Engineer: The target is a phage protein from Eubacteriales: MIKLAEIQNAVDDKLNTNFPAYPIYVGEMPQEITRPAFFMHILPVSTRVENKYYRNRKINVEIRYFSRNETHLENLNMADLLNELFDSFLMAGNRKLMVEETRTIIEENVLCFTFDIEFSDSIDEEKAYDYQDYEYMEELLIKED

The starting design is an 83-residue minibinder: NLREMRRQLRRLIERFMREFGIEDRALVLELLREGHPADQAEETLRKRARSGGARSLTREQRRAFRRMWVSVAGAYLDLRRAQ

Predicted starting complex, target first:
């Protein structure tokens, strides 16, 4: 099961790689920020039952951009960059997670860029105690083919 | 009964393989046995696809692949637990 910290690290790494000079604040907003900067917040949104063994999980990612000069143009340019950066997939640990629709809102000259990550995860670690059954099942399925 | 469950699982695997142009049944079974999540299974099966078959799936095809993998994996685990 993928950890929320791995998702946070993946987003942090993408921002650091592409904006190495920008500090990234995580979790709670500081009273004072040095511009330019990012703020990141990750929230587990929902878990949906798919079957006995799998859950579909949805995680919300929010990125706020505090531009150097507080201009609309800076926010438009950053919106384009973030949309390109978080297009389609996020690599987190050894997982390739689908990025859902991205959304952009500008409030009080702060760009708020959000998206959801949706994926299926198993609820059990069954590998260790069922490896013996593999031999019989594989042979039977292949044989009847 | 177990015989019916095996037949059902075989049909699901065959339909899954046909839908996505997968030819390596042994790899599918290995990934199910090892409990690979849908995204890892997709990457592994696409990398091992036939020569020139590294076609990019559309976003909807990737969703369909991942949904069907979870369904097949569920049927596999049902059978494993019944034995």

How does it sit?

Analyst: Every structure and binding outcome here is computed, with nothing measured. Binder helix 4 runs from target F89, M98 and E100 to target Y53 and Y54. Helix 3 meets target N94, R95 and K96, while helices 1 and 2 rest against the target's C-terminal helix.

Engineer: Binder N1, at the chain's tip, has no lasting contact. Does N1S compromise recognition?

Analyst: No, predicted recognition is unaffected, so the baseline stays. Serine finds no partner either, which probably explains it.

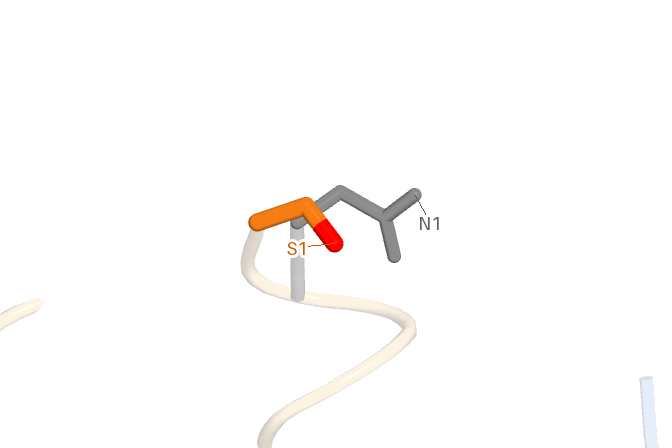
N1S, with the old side chain gray and the new orange; target residues, blue in close-ups, are too distant to appear. These views use one predicted model apiece and draw its polar contacts as dashes; the text follows the consensus of the predictions, so the two can differ.

Engineer: In helix 4, R81 rests against target Y53. Is R81H a neutral change?

Analyst: No, it is predicted to be beneficial and becomes the baseline. Histidine keeps the packing and adds a hydrogen bond to target Y53, suggesting that a compact polar ring suits this spot. Binder R80 also gains a salt bridge to target D133, while binder D78 loses one to target K52.

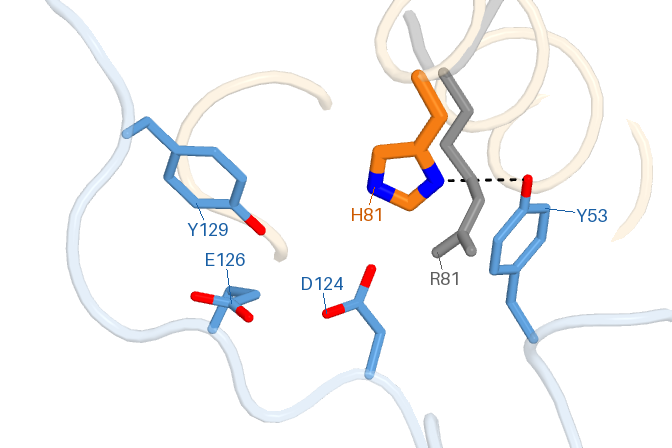
R81H beside target Y53, D124, E126 and Y129.

Engineer: E34 in helix 2 grazes target Y129; R80 in helix 4 lies against it and pairs with target D133. Tell me if E34T with R80I compromises binding.

Analyst: Yes, predicted binding is compromised, and both are dropped. T34 still grazes target Y129, while I80 only brushes target M137. The lost salt bridge is a plausible cause, though neither mutation is isolated.

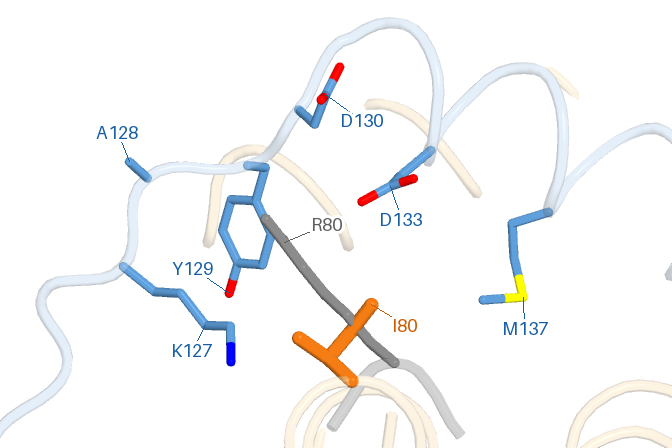
R80I near target Y129, D133 and M137.

Engineer: R33 in helix 2 leans on target Y134. Is R33I favourable?

Analyst: It is neutral in the predictions and isn't kept. Isoleucine touches target Y129, D133, Y134 and M137, but the wider contact brings no evident benefit.

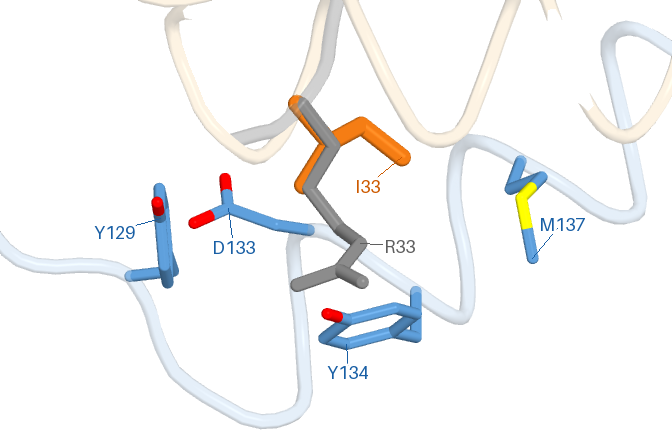
R33I with target Y129, D133, Y134 and M137.

Engineer: R63 in helix 4 touches target M98 and forms a salt bridge with target E100. Estimate whether R63N together with R33I improves, impairs or maintains binding.

Analyst: It is expected to impair binding greatly, so the baseline stands. I33 touches target M137, N63 loses steady contact, and the binder shifts, giving up hydrogen bonds to target N94, K96 and V99. Since R33I alone is neutral, R63N is implicated, at least in this pairing. Asparagine probably lacks the reach and charge to hold target E100.

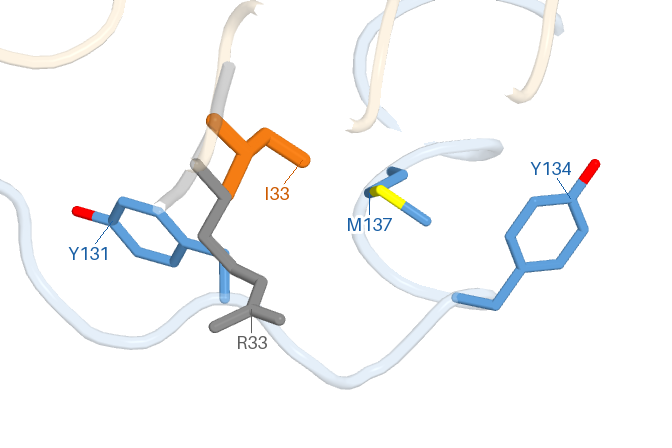
R33I near target Y131, Y134 and M137.

Engineer: R10 in helix 1 touches target L141 and hydrogen-bonds to target K143's backbone. Q40 in helix 3 hydrogen-bonds to target N94. How would R10N with Q40E change the interaction?

Analyst: It would weaken the modelled interaction, and neither is kept. N10 merely skims target L141 and E144, and E40 skims target N94 and R95. Lost hydrogen bonds may be responsible, but the blame can't be divided.

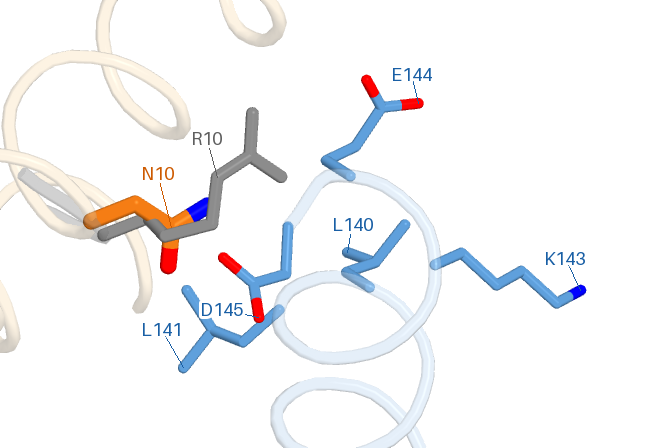
R10N near target L141, K143 and E144.

Engineer: D39 in helix 3 pairs with target R95 and hydrogen-bonds to target K96's backbone. A73 in helix 4 sits against target Y54. Does D39L with A73N compromise recognition?

Analyst: Yes, predicted recognition suffers severely, and the mutant is discarded. It can't be placed reliably, so its contacts are unknown. Removing an acid from this basic patch could be costly, though the asparagine may contribute.

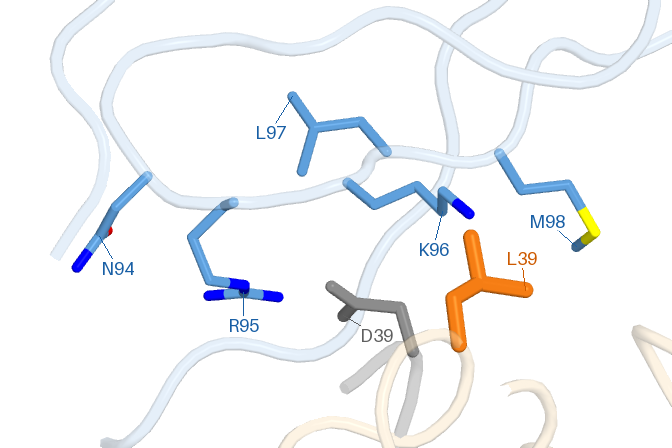
D39L with target N94, R95 and K96.

Engineer: Neither A38 in helix 3 nor A64 in helix 4 holds a contact. Is A38P with A64E neutral?

Analyst: No, the pair is computed to be beneficial and joins the baseline. P38 meets target S120, E64 has no steady partner, and binder R66 moves from target K96 and M98 to target E118. Proline may steady the start of helix 3, but either mutation could account for the gain.

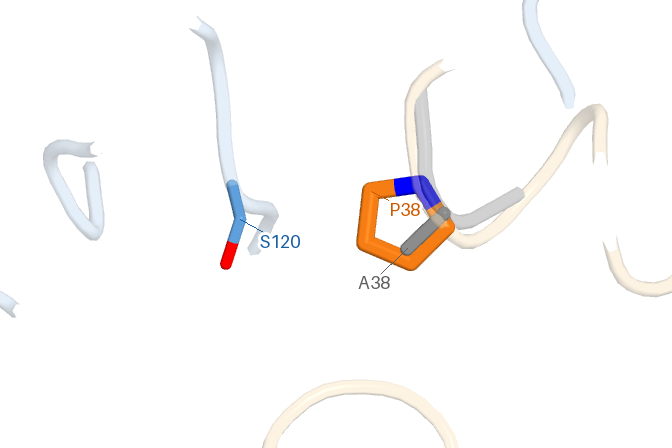
A38P beside target S120.

Engineer: In helix 4, R59 touches target M98 and hydrogen-bonds to target V99's backbone, while W69 grazes target Y54. Tell me if R59E with W69F compromises binding.

Analyst: Yes, predicted binding is far weaker, so neither stays. The binder sits differently, with E59 lacking steady contact and F69 grazing target Y54. One possibility is that target E100 repels the new glutamate.

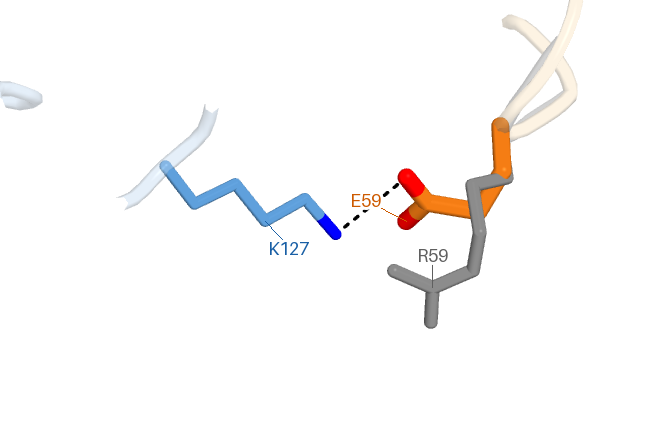
R59E and target K127, with the earlier binder superimposed on the mutant's pose.

Engineer: R7 in helix 1 touches target D145, and L29 in helix 2 touches target L141. Is R7L with L29F favourable?

Analyst: It is predicted to be neither favourable nor harmful, and the baseline holds. L7 loses its contact, while F29 spans target E138 and L141. The effects may cancel, or both may be small.

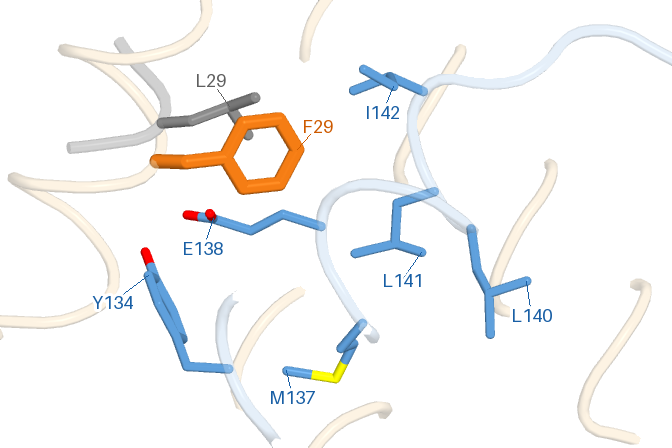
L29F near target M137, E138 and L141.

Engineer: R46 in helix 3 has no stable partner. Estimate what R46K does to binding.

Analyst: It is expected to maintain binding and isn't adopted. Lysine lies near target K96, but the like charges seem to cost little, perhaps because both side chains are flexible.

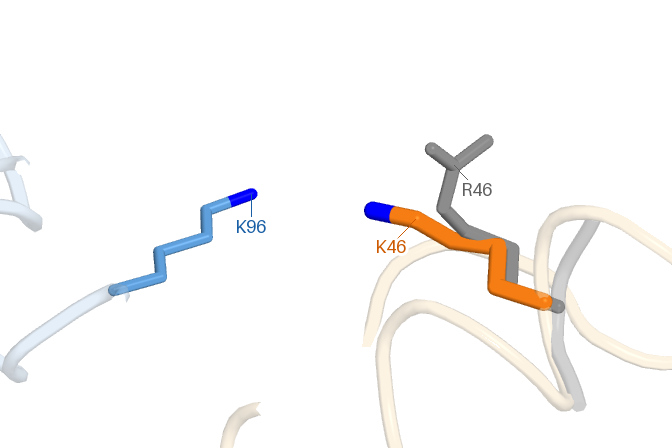
R46K near target K96.

Engineer: E14 in helix 1 has no lasting contact. R62 in helix 4 lies against target F89 and M98, near target K96. How would E14D with R62Y change the interaction?

Analyst: It would strengthen the modelled interaction, and both carry forward. D14 hydrogen-bonds to target E144's backbone, and Y62 rests on target M98. The new bond could help, as could removing a positive charge beside target K96.

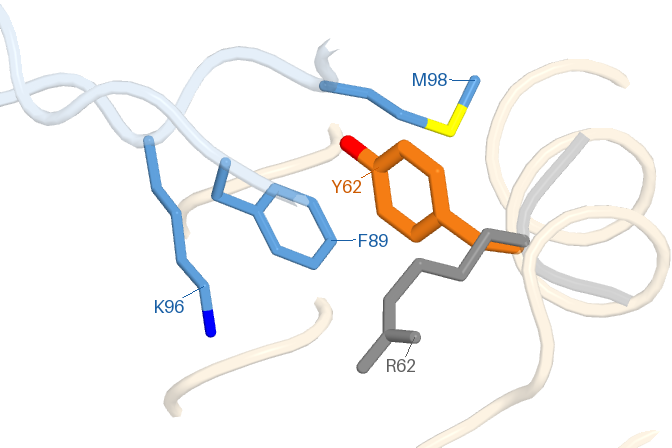
R62Y with target F89, K96 and M98.

Engineer: Binder R10 now bonds to target E139's backbone and pairs with target E144. Y76 in helix 4 brushes target D133. Does R10E with Y76I compromise recognition?

Analyst: Yes, heavily, according to the predictions, so both are dropped. E10 only grazes target L140, and I76 meets target M137. An acid facing the target's acidic tail may be repelled, although losing the tyrosine could also matter.

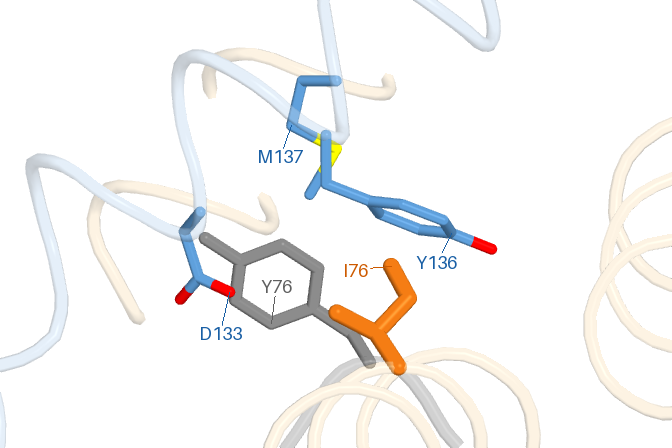
Y76I near target D133, Y136 and M137.

Engineer: Is R10L alone, replacing that same arginine, neutral?

Analyst: Yes, it is predicted to be neutral, leaving the baseline unchanged. Leucine holds no contact, so the arginine's bonds appear dispensable. Their loss alone therefore seems unlikely to explain the previous mutant.

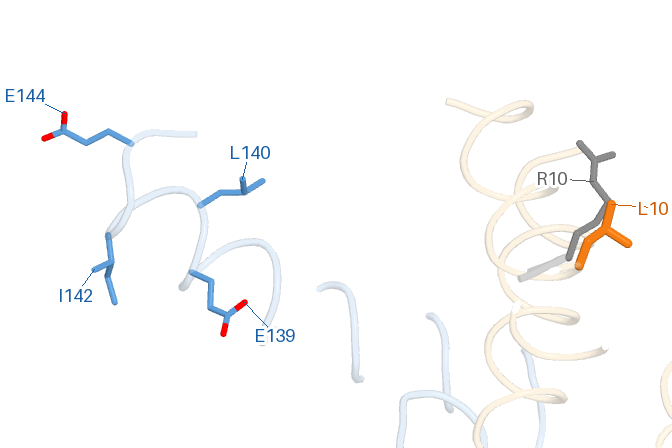
R10L near target E139, L140 and E144.

Engineer: V70 in helix 4 nestles against target E50 and Y54, with a backbone hydrogen bond to target N51. Tell me if V70Y compromises binding.

Analyst: Yes, computed binding falls sharply, so valine stays. Tyrosine keeps those contacts and adds a hydrogen bond to target S120, but binder R66 and R25 lose bonds to the backbones of target E118 and L141, respectively. The bulky ring may disturb the wider fit.

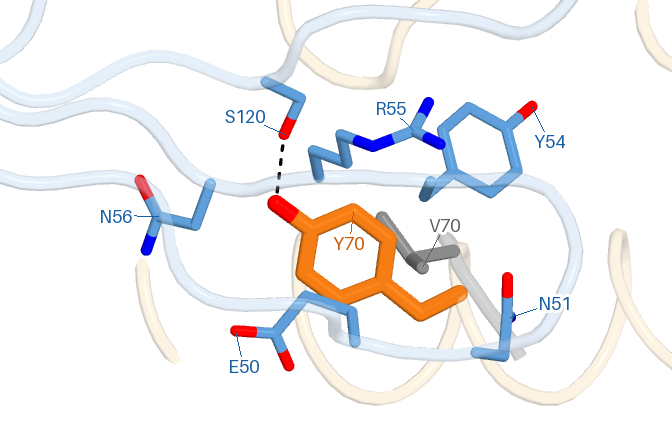
V70Y among target E50, N51, Y54 and S120.

Engineer: Binder A73 still touches target Y54. Is A73I favourable?

Analyst: The prediction is neutral, and alanine remains. Isoleucine touches the same ring, suggesting there is room for a larger nonpolar group but little reward.

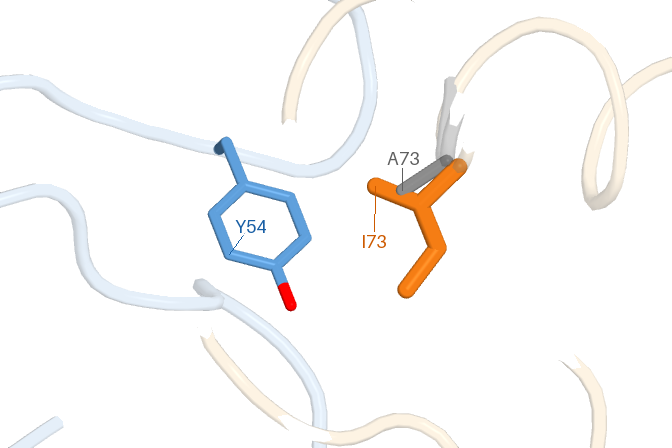
A73I beside target Y54.

Engineer: L9 in helix 1 contacts target L140, and A26 in helix 2 skims target L141. Estimate the effect of L9F with A26G.

Analyst: Binding is expected to be maintained, and neither is kept. F9 lies against target M137 and L141, while G26 brushes target Y134. This greasy face seems to accept either hydrophobic side chain at binder position 9.

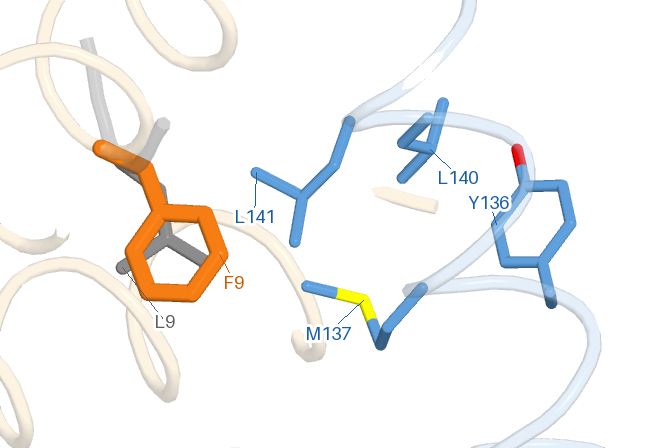
L9F near target M137, L140 and L141.

Engineer: Binder R33 now touches target M137, and V70 still meets target E50, N51 and Y54. How would R33Q with V70I change the interaction?

Analyst: It would weaken the predicted interaction, so the baseline stands. Q33 touches target Y129 and D133 instead, while I70 keeps valine's contacts. Extra bulk at position 70 would fit the tyrosine result, but the contacts don't settle the cause.

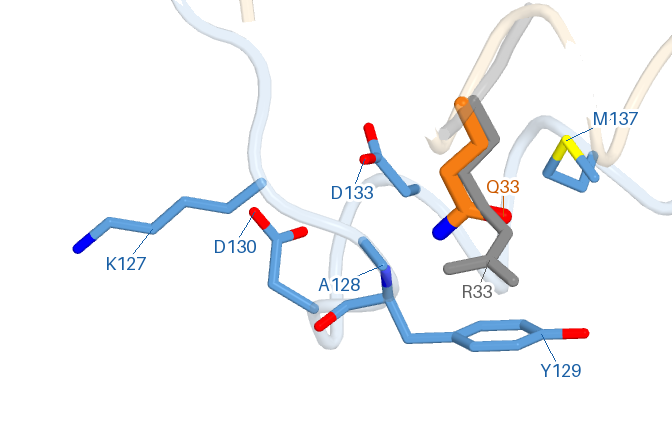
R33Q near target Y129, D133 and M137.

Engineer: Binder Y62 touches target M98. H81 now lies against target Y53 and E126 and hydrogen-bonds to target D124. Does Y62R with H81R compromise recognition?

Analyst: Yes, modelled recognition is compromised, and neither reversal stays. R62 still touches target M98, but R81 retains only target Y53. That agrees with histidine's earlier advantage, though position 62 may contribute.

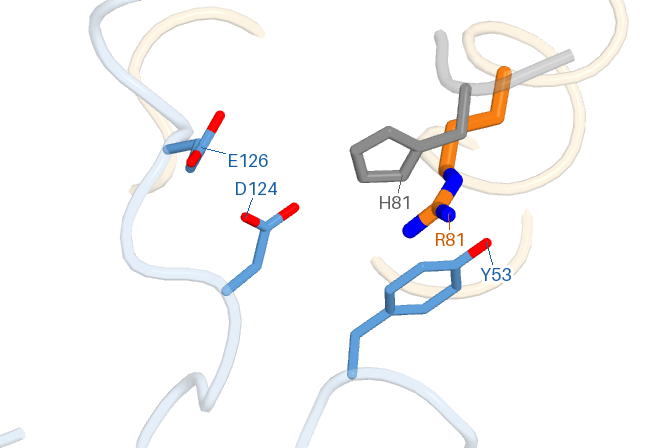
H81R with target Y53, D124 and E126.

Engineer: Which design is best overall?

Analyst: The one carrying E14D, A38P, R62Y, A64E and R81H, predicted to bind far better than the start, with a confidently modelled interface: NLREMRRQLRRLIDRFMREFGIEDRALVLELLREGHPPDQAEETLRKRARSGGARSLTREQYREFRRMWVSVAGAYLDLRHAQ

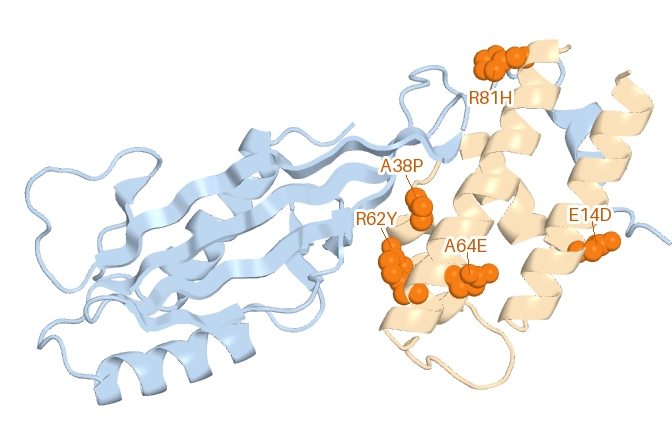
The final complex, with the target pale blue, the binder pale orange and the changed side chains as orange spheres.

Engineer: What does this target want from a binder?

Analyst: The predictions favor an interface carried by binder helix 4: histidine at 81 against target Y53 and D124, and a compact valine at 70 against target E50 and Y54. Paired mutations suggest keeping binder R59 and R63 near target V99 and E100, R80 beside target D133, and, in helix 3, acidic D39 beside target R95 and polar Q40 beside target N94. Binder P38 with E64, and D14 with Y62, are favored as pairs.

Helices 1 and 2 appear more tolerant, with leucine or phenylalanine at 9 and 29 covering the hydrophobic patch around target L141. The predictions argue against a bulky ring at binder 70 and, less certainly, against acids at 10 or 59 and stripping the charges from 39, 63 or 80.